Researcher: The target is a Bacteroidales toxin of the RelE/ParE family, from a type II toxin-antitoxin system. Its site is a largely helical face with an adjoining strand.

Target sequence: MKRYEVIITENAQQDLRDLSNTIIFEYKSPITAIRYLRGIYDEFRWLQSNAESLKIQTSKSFAKFGFNTRRINYKKMAIIYCVVANIVYIKRVIPAGTINVIK

Starting binder, 82 residues with three helices: EEEEEEEDRKSDFKIFFILLRILIDGLTKYAKKLEEEGEDTEFTKEFIEKYKKALERLEEKEEAGEEELDEDEYEEILKELE

This is the structural model for those sequences.
Amino acid sequence: MKRYEVIITENAQQDLRDLSNTIIFEYKSPITAIRYLRGIYDEFRWLQSNAESLKIQTSKSFAKFGFNTRRINYKKMAIIYCVVANIVYIKRVIPAGTINVIK
Amino acid sequence: EEEEEEEDRKSDFKIFFILLRILIDGLTKYAKKLEEEGEDTEFTKEFIEKYKKALERLEEKEEAGEEELDEDEYEEILKELE
């Protein structure tokens, strides 16, 4: 079974901080933030063995994330990543509804 | 014969470190805001303490030369996040 190393890029780390802070401060729900990040972590674990099971996205809205980007969803968030050799680079973790409007 | 075909799934400490630090930082700022507003902080501080302890355990394993958790170790640490 192929095993991938998962690396969370600085942009994705900032996305996770933004998600966590939004839930904690705007929704005043630290428990929800904890559960959300735990679920996202479980998706990162799944990618350690399954990163190439999902197709490369071909729409124009994904071009801004670079070549050969792939997507997995967790709740309302899209986890956008690419695979280079045995490494998964988590590029963004953003609300799925914002993919077409961000830069 | 293969010795790794029925092993527990292993997890990378680095991902855990990043997520725990993000949560601790956000909860710490939230606790400070609650204190400024005169609200109870006990619940939030309980989670901060749990997650700092989980981070400390990961640091101890890293110092011992371990870089991954097996599934039992992963689930044990996850219970601290509940």

Modeller: All structures and binding effects here are inferred by computation, not observed. Each step alters the baseline, the best binder so far.

Researcher: Binder I18 in helix 1 rests against target I8 and Q13, and F47 in helix 2 against target I34. Evaluate the effect of I18W+F47M on affinity.

Modeller: Predicted affinity decreases sharply. W18 adds target L16, but M47 only grazes I34, and binder I22 loses target L37. Crowding at 18 or thinner cover at 47 could be responsible.

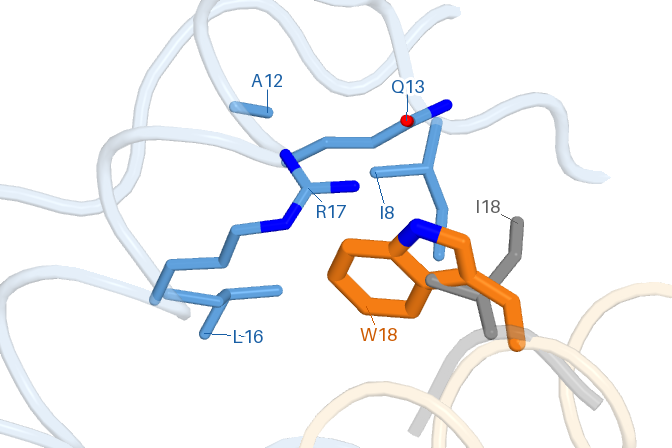
I18W beside target I8, Q13 and L16, with the old side chain gray, the new orange and the target's residues blue. Each close-up shows one of several predicted models, with close polar atoms joined by dashes; the discussion ignores those that don't recur across predictions.

Researcher: In helix 1, K10 has no lasting contact, while L19 meets target L37 and Y41. Is binding diminished in K10G+L19W?

Modeller: No, predicted binding is about the same. G10 stays uninvolved, while W19 adds target R38 and a hydrogen bond to L37's backbone. A large ring seems tolerated, but we keep the baseline.

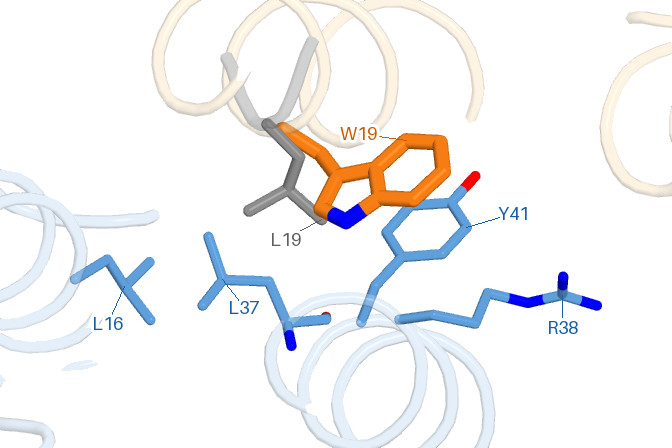
L19W with target L37, R38 and Y41.

Researcher: Y30 in helix 1 covers target I24, F25 and P30. Does K10R+Y30H sacrifice binding strength?

Modeller: Yes, predicted strength falls. R10 finds no partner and H30 loses P30, suggesting the smaller, more polar ring covers this hydrophobic patch less well.

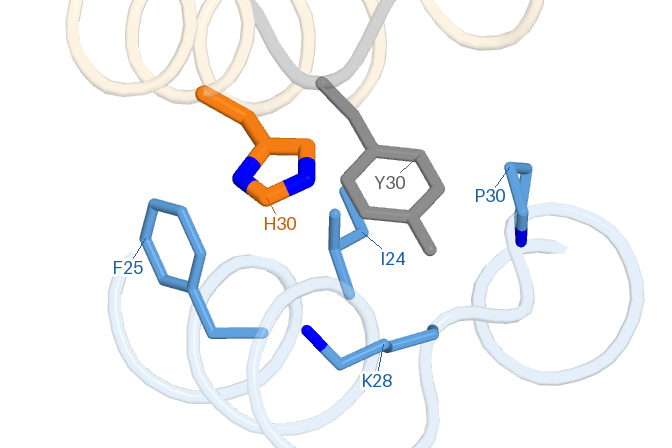
Y30H with target I24, F25 and P30.

Researcher: G26 in helix 1 skims target N21, I24 and F25. Y74 in helix 3 lies against target Y41 and R45, hydrogen-bonding to the latter. Please tell me whether G26S+Y74R tends to improve or spoil binding.

Modeller: It is predicted to improve it, and becomes the baseline. S26 hydrogen-bonds to target S20 and N21. R74 sits near the like-charged target R45, whose salt bridge passes from binder E71 to D12. Binder D12 and S11 also gain hydrogen bonds to target Y41 and Q48 respectively, though binder E82 loses its bridge to target R38. The rearranged polar network may explain the gain.

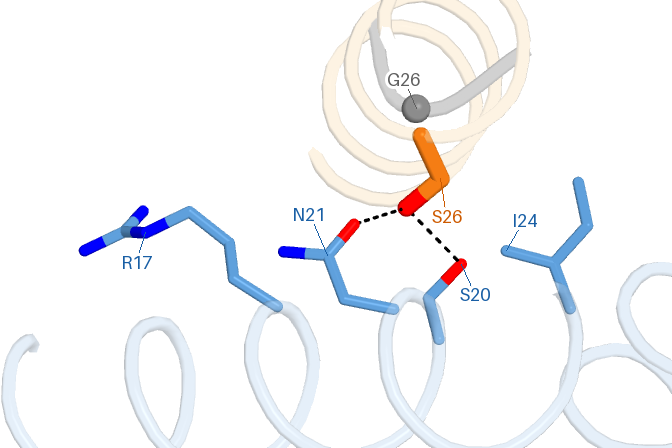
G26S with target S20 and N21.

Researcher: Binder I18 still meets target I8 and Q13, and Y30 now also hydrogen-bonds to the target K28 backbone. What does I18M+Y30R do to affinity?

Modeller: It lowers predicted affinity. M18 keeps the same partners, but R30 loses that bond and target P30, so the missing ring is the likelier cause.

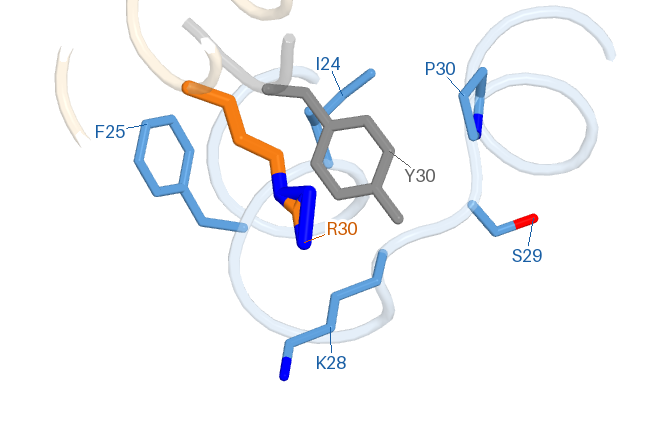
Y30R with target I24, F25, K28 and P30.

Researcher: Binder E1, at the tip, has no stable contact, and S26 bonds to target S20 and N21. Say whether E1V+S26G raises binding.

Modeller: It doesn't; predicted binding is roughly flat, so S26 stays. V1 is uninvolved and G26 gives up both bonds. They seem dispensable, hinting that Y74R mattered more earlier.

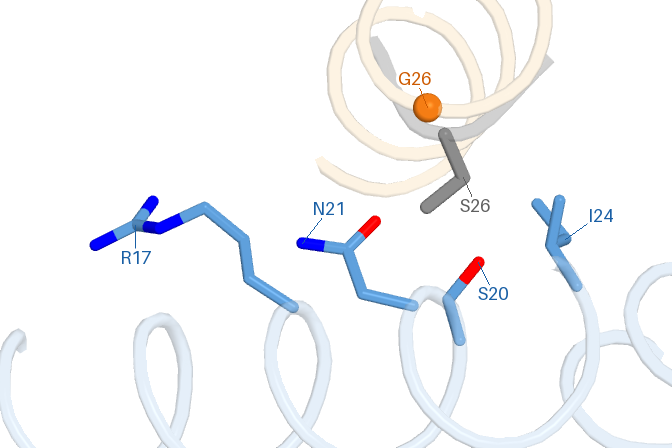
S26G with target S20 and N21.

Researcher: E4 in helix 1 touches target R3, and Y51 in helix 2 touches target I34. Evaluate E4Q+Y51Q.

Modeller: Predicted affinity decreases greatly. Q4 still reaches R3, whereas Q51 leaves the interface. Uncovering hydrophobic I34 probably hurts, though the lost charge at 4 may contribute.

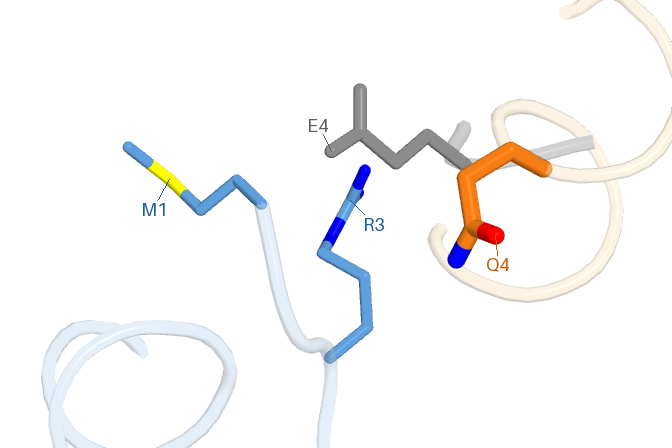
E4Q with target M1 and R3.

Researcher: E7 in helix 1 has no regular partner, while I18 meets target I8 and Q13. Is binding diminished in E7H+I18L?

Modeller: Yes, in the prediction. H7 hydrogen-bonds to target E5 and L18 keeps isoleucine's partners, but binder S11 loses its bond to target Q48, and D12 its links to target Y41 and R45. Either substitution might be shifting the helix.

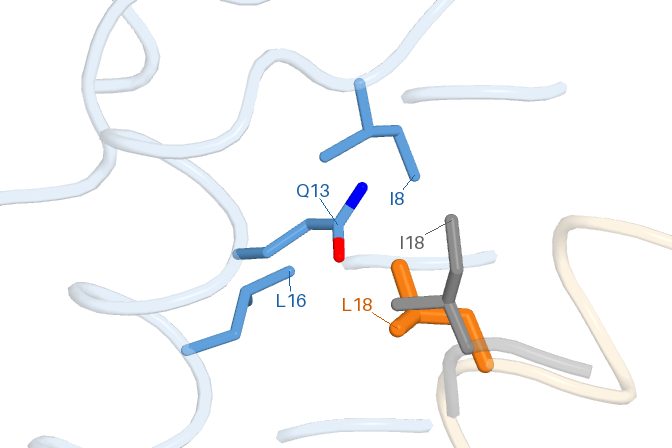
I18L with target I8, Q13 and L16.

Researcher: L23 in helix 1 sits against target I34 and L37, and binder R74 is near target R45. Does L23R+R74I sacrifice strength?

Modeller: Yes, predicted strength collapses, and no reliable bound arrangement emerges to supply contacts. Forcing a charge against hydrophobic residues is a plausible cause, but R74 is removed too.

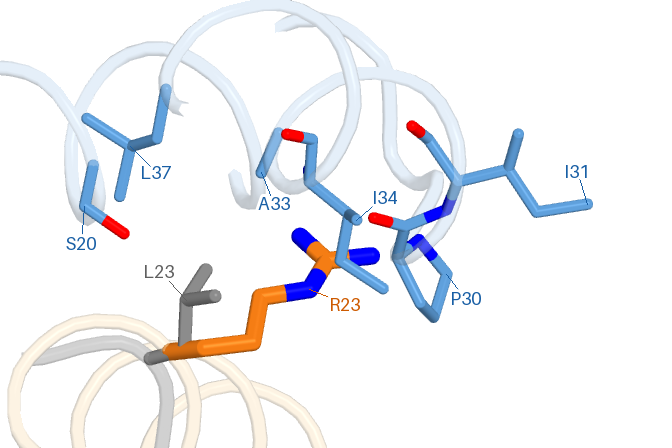
L23R laid onto the baseline's pose, with target I34 and L37.

Researcher: D12 in helix 1 bonds to target Y41, R45 and Q48, while Y30 covers target I24, F25, K28 and P30. Does D12V+Y30M tend to improve or spoil binding?

Modeller: It is expected to spoil it badly. V12 cannot make those polar bonds and only brushes their partners, while M30 loses P30 and the K28 backbone bond. Both losses probably matter.

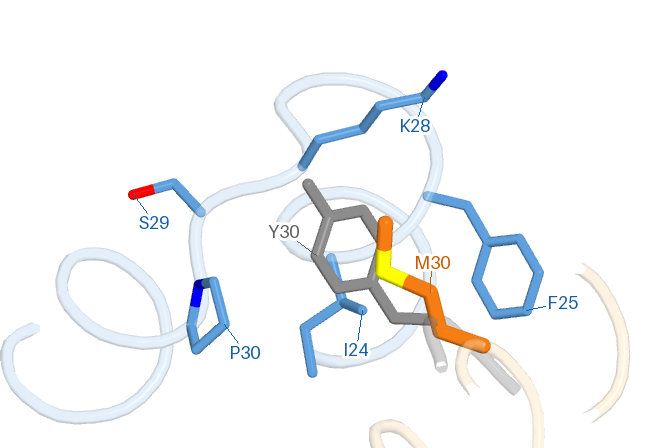
Y30M with target I24, F25, K28 and P30.

Researcher: Binder L19 now touches target Y41, and S26 bonds to target S20 and N21. What does L19F+S26G do to affinity?

Modeller: It lowers computed affinity. F19 spreads to target I8, L16, L37, I40 and F44, but binder S11, D12 and Y30 lose hydrogen bonds, as does position 26. Since S26G looked harmless before, F19 is the suspect. Tryptophan was tolerated on the earlier baseline, so size alone doesn't explain it.

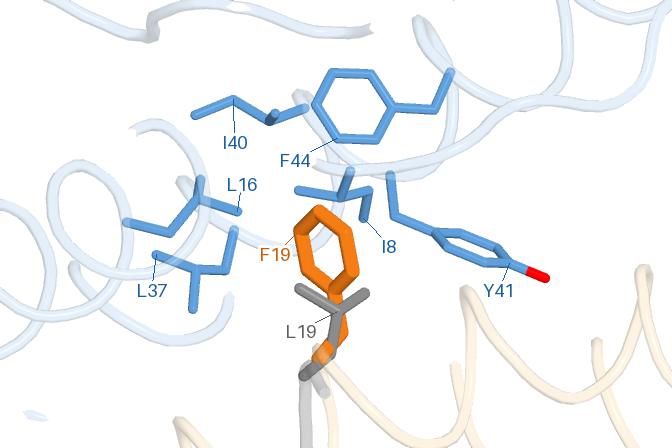
L19F with target L37, I40, Y41 and F44.

Researcher: Binder I18 adjoins target I8 and Q13, and F43 in helix 2 adjoins target P30 and I31. Say whether I18F+F43M raises binding.

Modeller: It doesn't; predicted binding drops. F18 trades I8 for target L16, and M43 disengages. Either loss of hydrophobic contact could account for it.

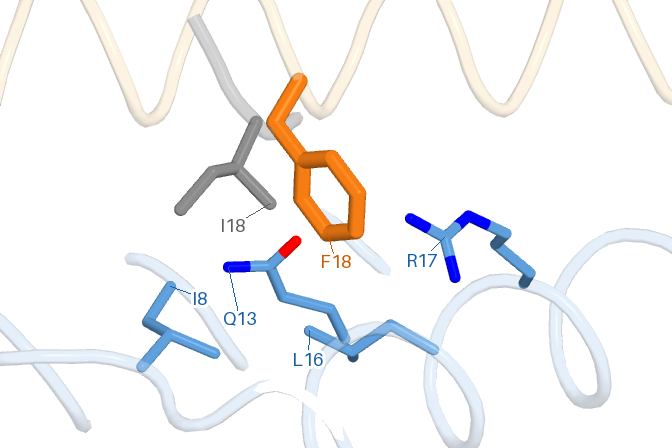
I18F with target I8, Q13 and L16.

Researcher: Binder D12 forms the salt bridge to target R45, and F47 covers target P30, I31 and I34. Evaluate D12W+F47W.

Modeller: Predicted affinity decreases steeply. W12 lies across target Y41, F44, R45 and Q48 without aspartate's polar bonds, and W47 loses P30. Bulk apparently cannot replace charge pairing or a close fit.

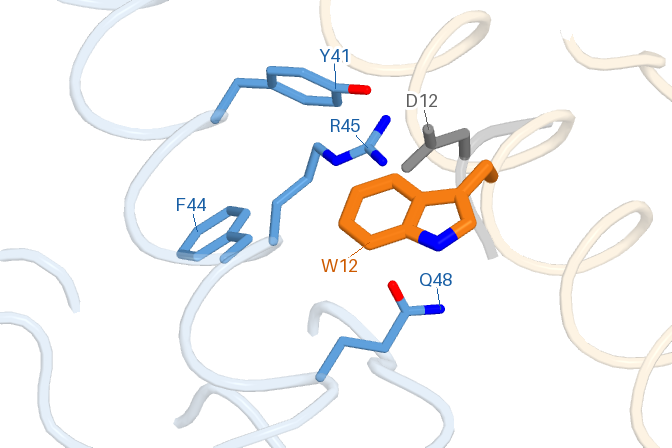
D12W with target Y41, F44, R45 and Q48.

Researcher: Binder E4 touches target R3, K29 in helix 1 touches target F25, and terminal E82 skims target R35 and R38. Is binding diminished in E4Q+K29N+E82W?

Modeller: Yes, modelled binding is diminished. Q4 loosens from R3, N29 keeps F25, and W82 meets target I34 and R38. Binder L78 and L81 lose links to R38, so tryptophan may displace them, though the cause isn't isolated.

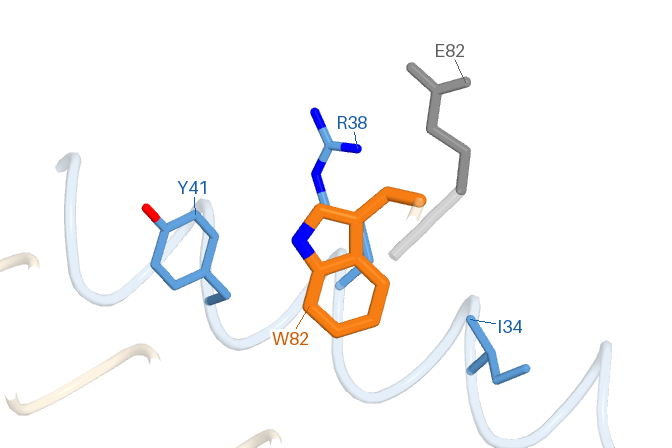
E82W with target I34, R38 and Y41.

Researcher: Binder F43 rests on target P30 and I31, and R74 remains beside target R45. Does F43W+R74Q sacrifice strength?

Modeller: Yes, a great deal of predicted strength. W43 keeps both partners and Q74 hydrogen-bonds to target Y41, while binder D12 loses its Y41 bond and Y30 loses target K28. Both replacements of R74 accompany large drops, although its own contacts don't explain why.

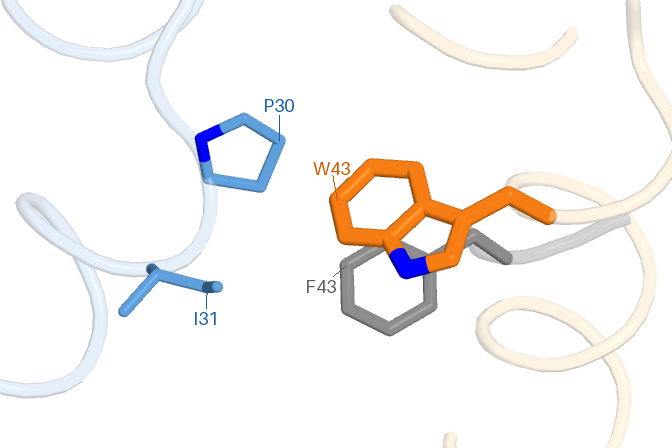
F43W with target P30 and I31.

Researcher: D8 in helix 1 grazes target R3 and Q48. L78 in helix 3 lies against target R38 and Y41, its backbone bonding to R38. Does D8T+L78E tend to improve or spoil binding?

Modeller: It is predicted to improve it, and both carry forward. T8 stays peripheral. E78 preserves leucine's contacts and hydrogen-bonds to Y41, while binder D12 and S11 lose bonds to target Y41 and Q48 respectively. An acid between target arginines plausibly helps, but T8 may share the credit.

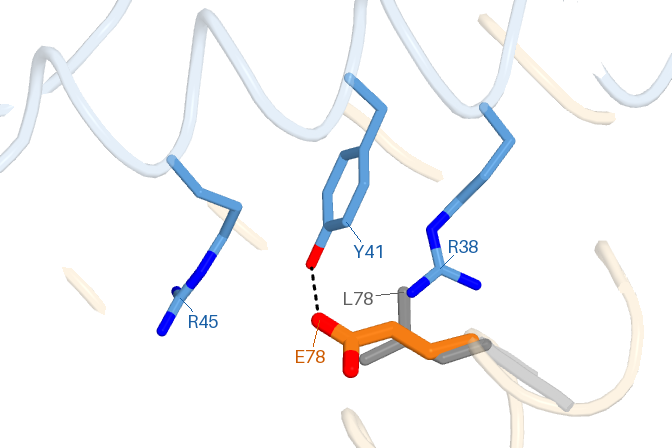
L78E with target R38, Y41 and R45.

Researcher: In helix 1, E7 now sits near the like-charged target E5, S11 touches that residue and bonds to the target V6 backbone, and F16 meets target Y41. What does E7L+S11T+F16M do to affinity?

Modeller: It raises predicted affinity, so all three stay. L7 lies against target R3 and E5, T11 against target E5, V6 and Q48, and M16 keeps Y41. Binder K14 gains a salt bridge to target E5. Relieved repulsion and closer packing along the strand are likely reasons.

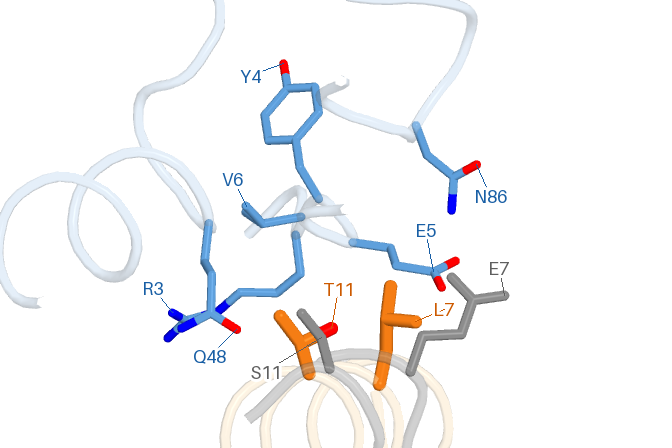
S11T and E7L with target R3, E5, V6 and Q48.

Researcher: Which design comes out best?

Modeller: The one carrying E7L+D8T+S11T+F16M+G26S+Y74R+L78E, predicted to bind far better than the start, with a confidently modelled interface.

Final sequence: EEEEEELTRKTDFKIMFILLRILIDSLTKYAKKLEEEGEDTEFTKEFIEKYKKALERLEEKEEAGEEELDEDEREEIEKELE

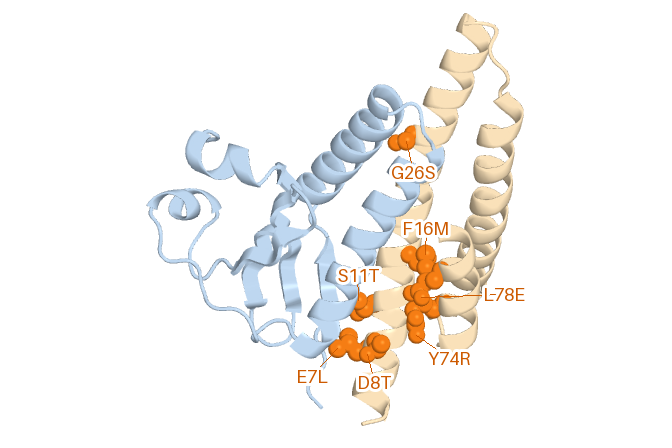
The final complex, with the target pale blue, the binder pale orange and side chains differing from the start as orange spheres.

Researcher: What does this target want from a binder?

Modeller: The predictions favor a hydrophobic core of binder I15, I18, L19, I22 and L23 along target I8, L16, I34, L37 and Y41. They favor binder Y30 over target I24, F25 and P30, with aromatic F43, F47 and Y51 covering target P30, I31 and I34.

Around that core, they favor acids, binder D12 for target R45 and E78 for target R38, which form salt bridges in the final model. Uncharged binder L7 and T11, with basic K14, suit the strand around target E5. Position 26 accepts glycine or serine, and R74 appears worth keeping despite its neighbour's charge.

They disfavor a charge at binder 23, hydrophobic replacements for D12, swapping out the core aromatics or I18, and adding bulk merely to gain contacts. Because substitutions always come together here, these preferences for individual positions remain inferences.